A phenylalanine on a helix of dynein light chain roadblock-type 1 was the landmark of the target site, lying beside the exposed edge of a β-strand. The binder was a 91-residue miniprotein.

Target sequence: MAEVEETLKRLQSQKGVQGIIVVNTEGIPIKSTMDNPTTTQYASLMHSFILKARSTVRDIDPQNDLTFLRIRSKKNEIMVAPDKDYFLIVIQNPTE

Starting binder: MSEAMREFIRAILDFLLNEDLDVEEIEFSFSNGSALVIRVEPDEDDEDRYTLYMLFIRRDEDGGIDVVYHEVENATKDDFLELIEEFFDLL

Co-folded model of the target and the binder:
Amino acid sequence: MAEVEETLKRLQSQKGVQGIIVVNTEGIPIKSTMDNPTTTQYASLMHSFILKARSTVRDIDPQNDLTFLRIRSKKNEIMVAPDKDYFLIVIQNPTE
Amino acid sequence: MSEAMREFIRAILDFLLNEDLDVEEIEFSFSNGSALVIRVEPDEDDEDRYTLYMLFIRRDEDGGIDVVYHEVENATKDDFLELIEEFFDLL
Repeated sequence: MAEVEETLKRLQSQKGVQGIIVVNTEGIPIKSTMDNPTTTQYASLMHSFILKARSTVRDIDPQNDLTFLRIRSKKNEIMVAPDKDYFLIVIQNPTE
Repeated sequence: MSEAMREFIRAILDFLLNEDLDVEEIEFSFSNGSALVIRVEPDEDDEDRYTLYMLFIRRDEDGGIDVVYHEVENATKDDFLELIEEFFDLL
């Protein structure tokens, strides 16, 4: 717990990063640098979307998988990196 | 087209049109090296119309890069569903 929280704090201190959320495969946030309402909103939205995307890609080609998702808006940029046991959500300031 | 594919296409549309997120672009990267980029711009004069941009990048069997690009002005939500479906049929 303390080591993970310190790692999240260091990542959070990087320029342009608004927040970092770690979500398990069931959509439950297990670590977050953001407040609870924001964490729940992003975790729920991304989990639902990622599950649909991965299921569809695997149905088309079982040897293929989603490796990265990037969502750009005027307010921010959301990056999601799925893994076997969790996925990492990074919210940052808009780039270019 | 399968039901799973249709549900995914609809989820993409719902996400792009989510007013709380104000999404401009979604990019998917896949383990086989392909990518799909979808961008939407709302029409300033008509709330129900959009300009849709889609870019699909894949590696062909000869090792080159193949790009499929489509741009549709004055698209409706139903046009989104049809156009995205047409791009997935190219795969």

All structures here were computed, and every verdict on binding was a prediction from a modelled interface, not a measurement.

The binder laid its first helix against the target helix bearing that phenylalanine, F49, and paired its first strand with target residues T67 to R72. Each mutant was built on the incumbent, the best design so far, and its substitutions were kept only if predicted binding improved. Below, residues numbered 45 to 75 are the target's, and all others are the binder's.

## Mutant 1

E7Q removed a charge from a helix residue that grazed target K52. It yielded a binder predicted to grip just as firmly as the incumbent. Q7 rested against K52, suggesting that the charge had mattered little.

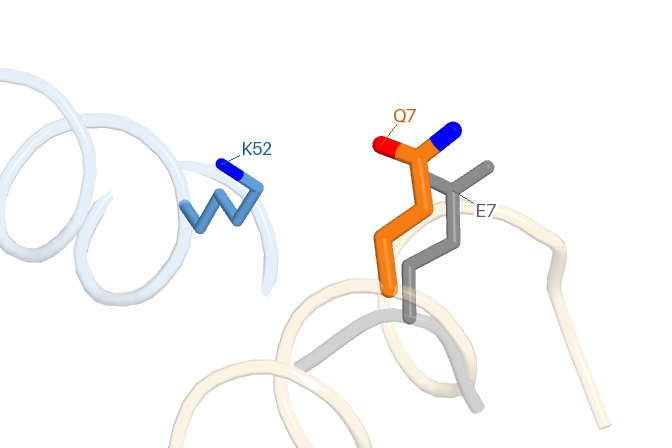
E7Q beside target K52, with the old side chain gray, the new one orange and target residues blue. These views use one predicted model apiece and draw its polar contacts as dashes; the discussion ignores those that don't recur across predictions.

## Mutant 2

F8Y/F28R/N32Q altered helix residue F8 (against target F49, A53 and T56), strand residue F28 (against F49, L66 and L69) and loop residue N32 (against N64). Predicted affinity fell steeply. No reliable bound arrangement emerged. Burying arginine among nonpolar residues was a plausible cause, though no substitution was isolated.

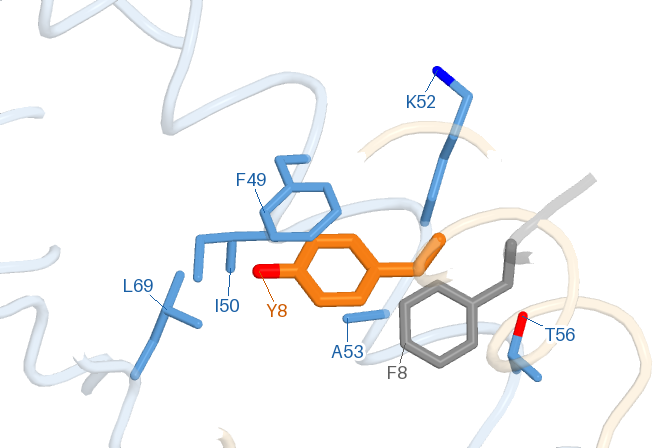
F8Y overlaid on the earlier design's pose, near target F49, A53 and T56.

## Mutant 3

V23I/E27I/F30K changed a loop contact with target I71 and two strand contacts, E27's salt bridge to R70 and F30's packing against V57 and L66. The mutant was predicted to bind much like the incumbent. I23 kept I71, I27 leaned on R70 with backbone pairing intact, and K30 retained V57, probably through its aliphatic stem.

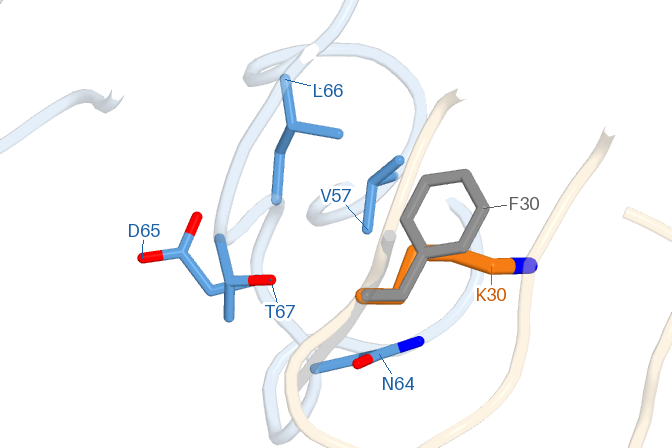
F30K near target V57 and L66.

## Mutant 4

A11L/L21N/E25Y replaced a helix contact with target F49, a loop contact with L45 and a strand salt bridge to R70. The modelled complex bound about as tightly as the incumbent's. L11 added S48 and K52, N21 left L45, and Y25 lay against R72, so gains and losses may have cancelled.

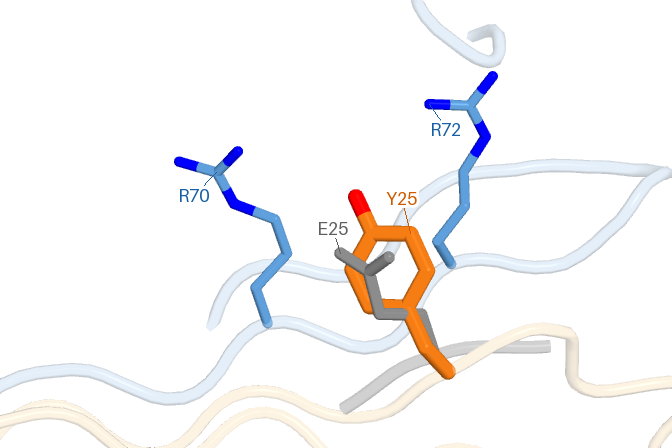
E25Y beside target R70 and R72.

## Mutant 5

L21Y/E25R/S29G changed the residues meeting target L45, R70 and F68, respectively. Binding was expected to hold. Y21 kept L45, while R25 approached the like-charged R72 and G29 lost its packing against F68. Both strand positions kept their backbone hydrogen bonds, which may explain the tolerance.

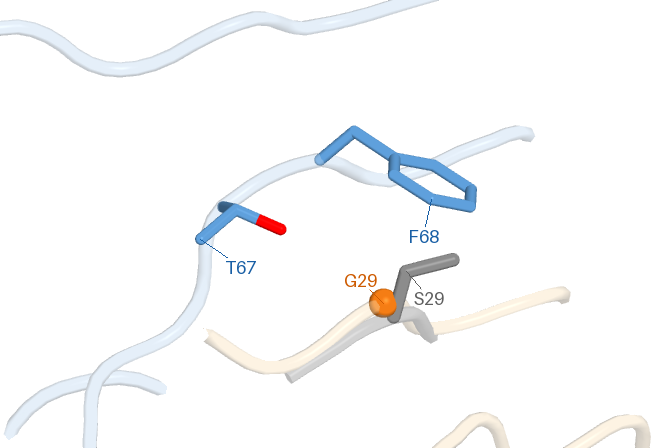
S29G beside target T67 and F68.

## Mutant 6

F15L shrank a helix residue that touched target L45, M46, F49 and I71. It yielded a binder predicted to grip more firmly, which became the incumbent. L15 kept F49 and I71, and binder F88 reached target I60. Leucine perhaps fitted this nonpolar patch more easily than a rigid ring, despite touching less of it.

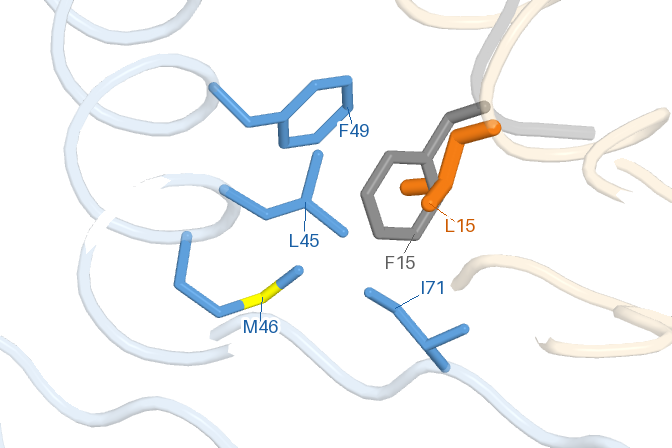
F15L among target L45, M46, F49 and I71.

## Mutant 7

E24D/F30W/L91Y altered strand residues E24 (paired with target R72, touching S73 and K74) and F30 (on V57 and L66), plus the terminal L91 (on I60). Predicted affinity slipped. D24 kept only its backbone pairing, W30 spread onto N64 and D65, and Y91 nearly left I60. Tryptophan's bulk or the lost packing could have been responsible.

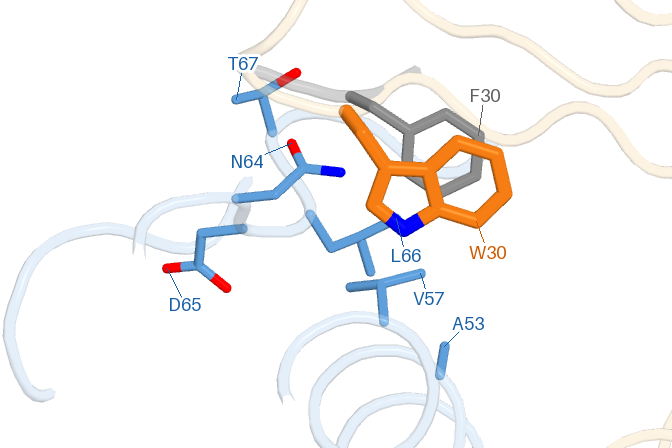
F30W near target V57, N64, D65 and L66.

## Mutant 8

L21R/F30L/S31L replaced L21, whose backbone now bonded to target S73, F30 on V57 and L66, and loop residue S31, hydrogen-bonded to N64 and D65. The mutant was predicted to bind more tightly, and all three joined F15L in the incumbent. R21 touched L45, L30 kept the ring's partners, and L31 covered D65 and T67 while retaining its backbone bonds. The added packing may have helped, but credit could not be divided.

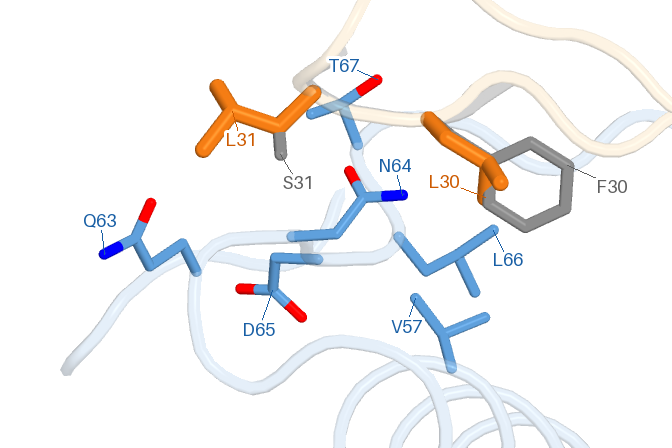
S31L and F30L near target V57, D65, L66 and T67.

## Mutant 9

F8Y/L15V/E27W changed F8 on target A53 and T56, L15 on L45 and F49, and E27, salt-bridged to R70. Binding was expected to fall. Y8 kept its neighbours, V15 traded L45 for I71, and W27 gave up the salt bridge. Since E27I had been tolerated in mutant 3, the helix substitutions were the likelier cause.

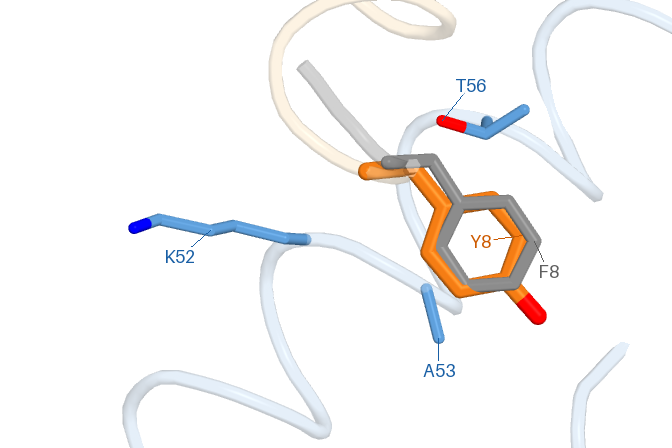
F8Y beside target K52, A53 and T56.

## Mutant 10

M5S/L15M/E24N altered helix residues M5 (on target T56 and I60) and L15 (on L45 and F49), along with E24, paired with R72. It yielded a binder predicted to grip less firmly. S5 hydrogen-bonded to D59 but lost I60, M15 lost L45, and N24 stayed paired. Binder A11, I26 and F28 all left F49, and new polar bonds apparently did not repay the lost packing.

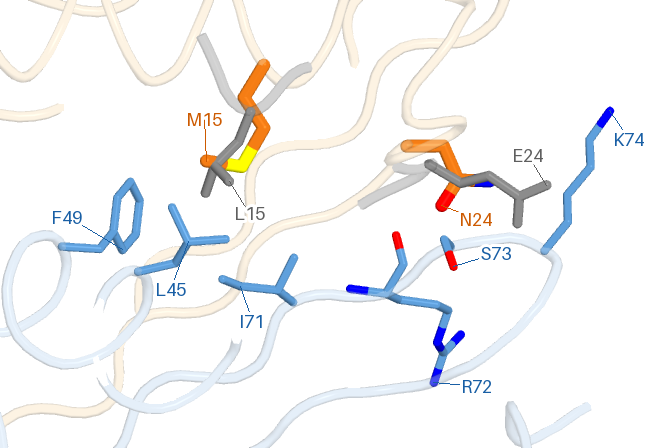
L15M and E24N near target L45, F49 and R72.

## Mutant 11

D22I/E24K/L31Y changed loop residue D22 on target K74, E24 opposite R72, and L31 on D65 and T67. Predicted affinity was preserved. I22 added a backbone bond to K74, K24 also touched K74, and Y31 kept leucine's contacts. Both ends of the strand seemed accommodating.

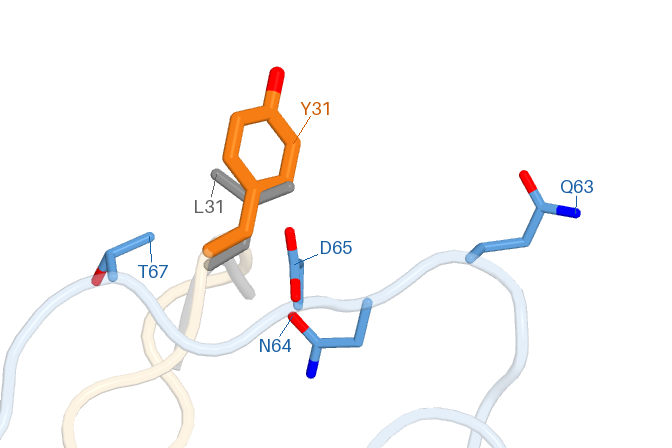
L31Y beside target D65 and T67.

## Mutant 12

A11L/E25W/L31N replaced A11 on target F49, E25 salt-bridged to R70, and L31 on D65 and T67. The modelled complex bound less tightly than the incumbent's. L11 added K52, W25 lay across R70 and R72, and N31 bonded to the Q63 and D65 backbone but left T67. Mutant 4 had tolerated A11L and an aromatic at 25, which pointed tentatively to L31N.

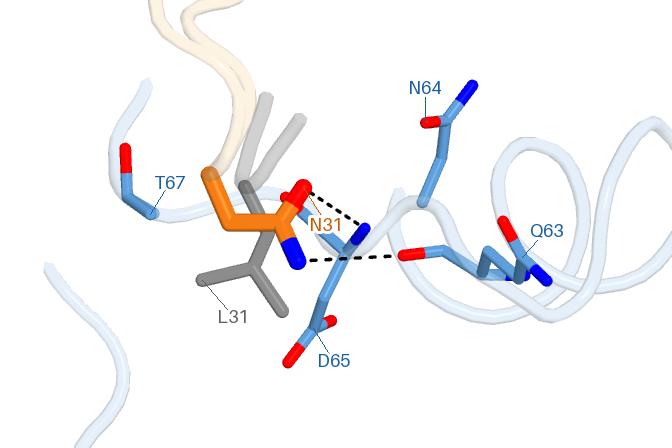
L31N near target Q63, D65 and T67.

## Mutant 13

A4P changed a residue early in the helix that only brushed target T56 and D59. The mutant was predicted to bind like the incumbent. P4 still skimmed T56, and proline probably cost little because a helix's first turn needs no hydrogen bonds from its backbone NH groups.

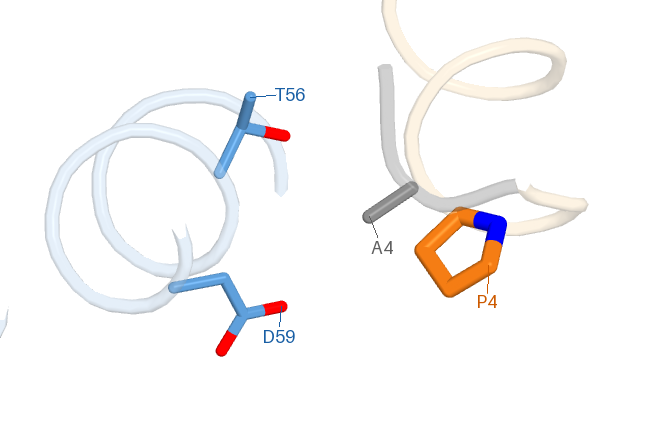
A4P near target T56 and D59.

## Mutant 14

E44P altered a binder loop residue with no lasting target contact. Binding was expected to hold. Proline made no lasting contact either, and presumably lay too far away to matter.

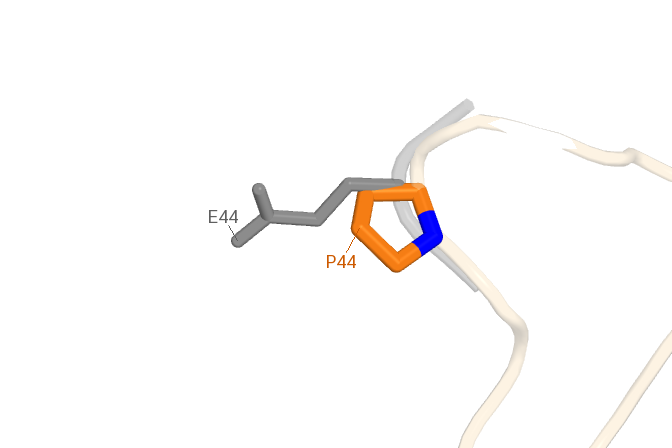
E44P, with no target residue near enough to draw.

## Mutant 15

I12L/D22Q/L30H changed helix residue I12 on target F49, D22 on K74, and L30 on V57 and L66. It yielded a binder predicted to grip far less firmly. The complex could not be modelled reliably, so contacts offered no explanation. Histidine's polarity alone was an unconvincing reason, since mutant 3 had tolerated lysine there.

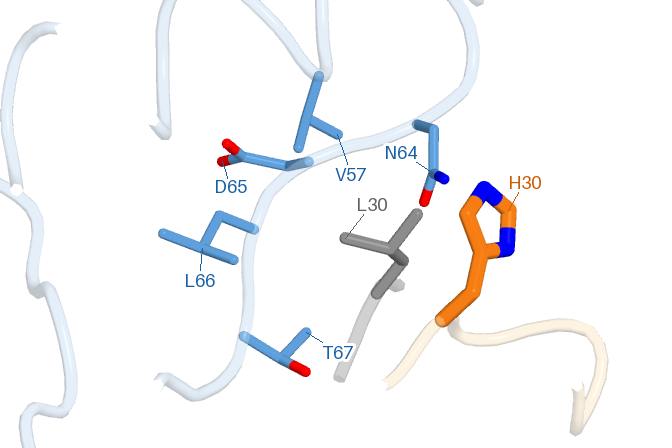
L30H with target V57 and L66.

## Mutant 16

I12F enlarged a helix residue resting on target F49. Predicted affinity slipped. F12 still touched F49, but binder I26 no longer did, suggesting that the ring disturbed the packing shared by the binder's helix and strand.

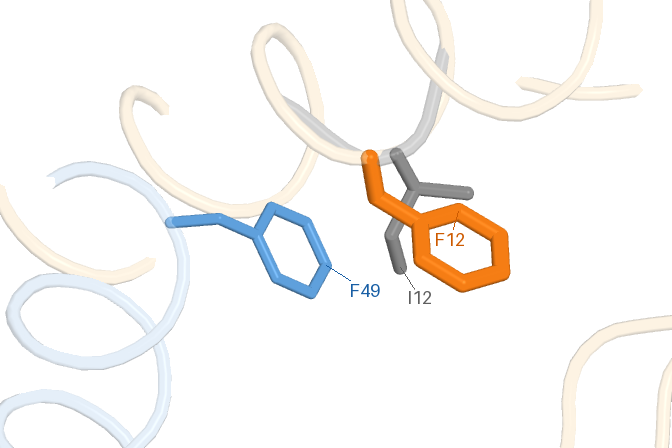
I12F beside target F49.

## Mutant 17

F8Y, now alone, added a hydroxyl to the ring lying on target A53 and T56. The modelled complex bound far less tightly than the incumbent's. Y8 kept those neighbours, but binder I12, L15 and D22 lost F49, L45 and K74, respectively. A poorly accommodated hydroxyl may have shifted the binder. This fitted the predicted losses in mutants 2 and 9, though the milder fall in mutant 9 went unexplained.

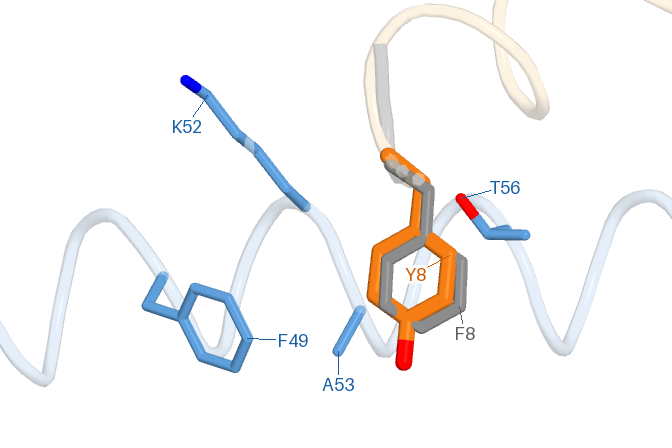
F8Y among target F49, K52, A53 and T56.

## Mutant 18

A4Q/L30M/N32D changed A4, scarcely touching target T56 and D59, L30 on V57 and L66, and N32 on N64. The mutant was predicted to bind much like the incumbent. Q4 hydrogen-bonded to S55 and D59, M30 added N64, and D32 gained a bond to N64 but approached the like-charged D61. Repulsion and the cost of shedding water may have offset the gains.

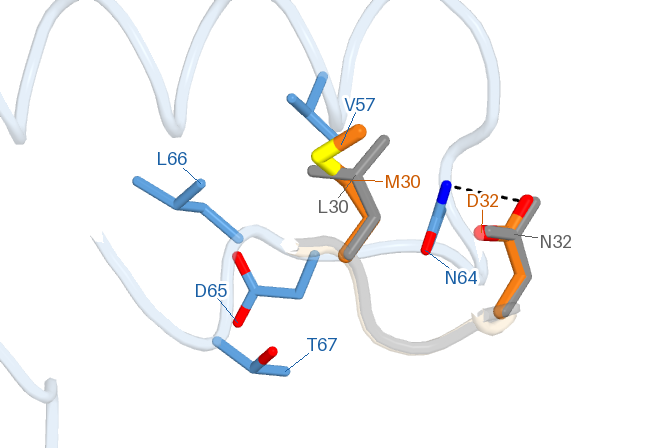
L30M and N32D near target V57, N64 and L66.

## Mutant 19

E24D shortened the strand residue whose backbone paired with target R72. Binding was expected to hold. D24 kept the pairing and added a salt bridge to R72, perhaps too exposed to contribute much. This suggested that mutant 7 had suffered from F30W or L91Y, although its incumbent differed.

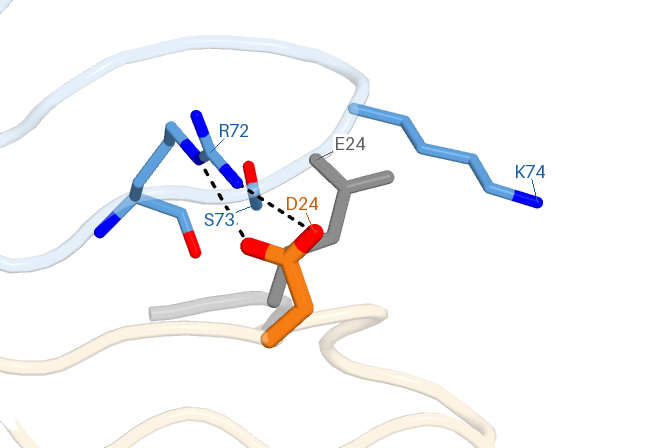
E24D beside target R72, S73 and K74.

## The final design

The best design was mutant 8, carrying F15L/L21R/F30L/S31L relative to the start. It was predicted to bind more tightly than the starting binder, with a confidently modelled interface.

Final binder: MSEAMREFIRAILDLLLNEDRDVEEIEFSLLNGSALVIRVEPDEDDEDRYTLYMLFIRRDEDGGIDVVYHEVENATKDDFLELIEEFFDLL

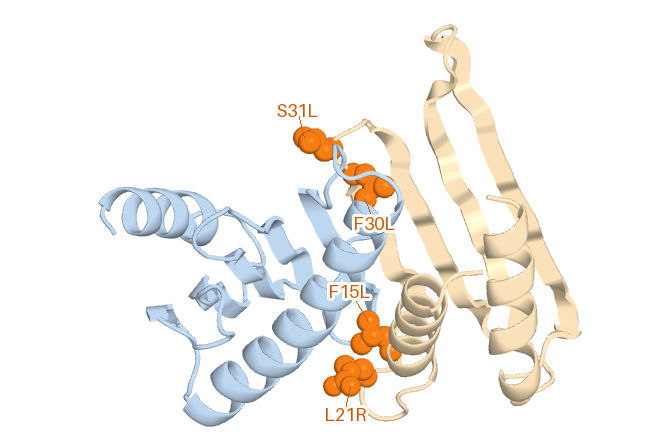
The final complex, with the target pale blue, the binder pale orange and the F15L/L21R/F30L/S31L side chains as orange spheres.

The predictions favored a binder that paired a strand with the target's exposed edge and closely covered the nonpolar surface around target F49. Backbone hydrogen bonds from binder positions 24, 25, 27, 29 and 31 carried the pairing. Glutamates at 25 and 27 complemented target R70, though each was replaceable in some combinations.

On the binder's helix, the favored residues were M5, F8, I12 and L15, with strand residues I26 and F28 completing the nonpolar cluster. Single substitutions gave the firmest guidance: phenylalanine over tyrosine at 8, isoleucine over phenylalanine at 12, and leucine over phenylalanine at 15. Leucines at 30 and 31 were favored together with R21, while methionine at 30 and tyrosine at 31 were tolerated.

The predictions thus argued most clearly against a hydroxyl on the ring at 8 and a phenyl ring at 12. Serine at 5, arginine at 28, tryptophan or histidine at 30 and asparagine at 31 were suspect, but were tested only in combinations. Extra hydrogen bonds and salt bridges at the rim brought no predicted gain, and did not appear worth any sacrifice of nonpolar packing.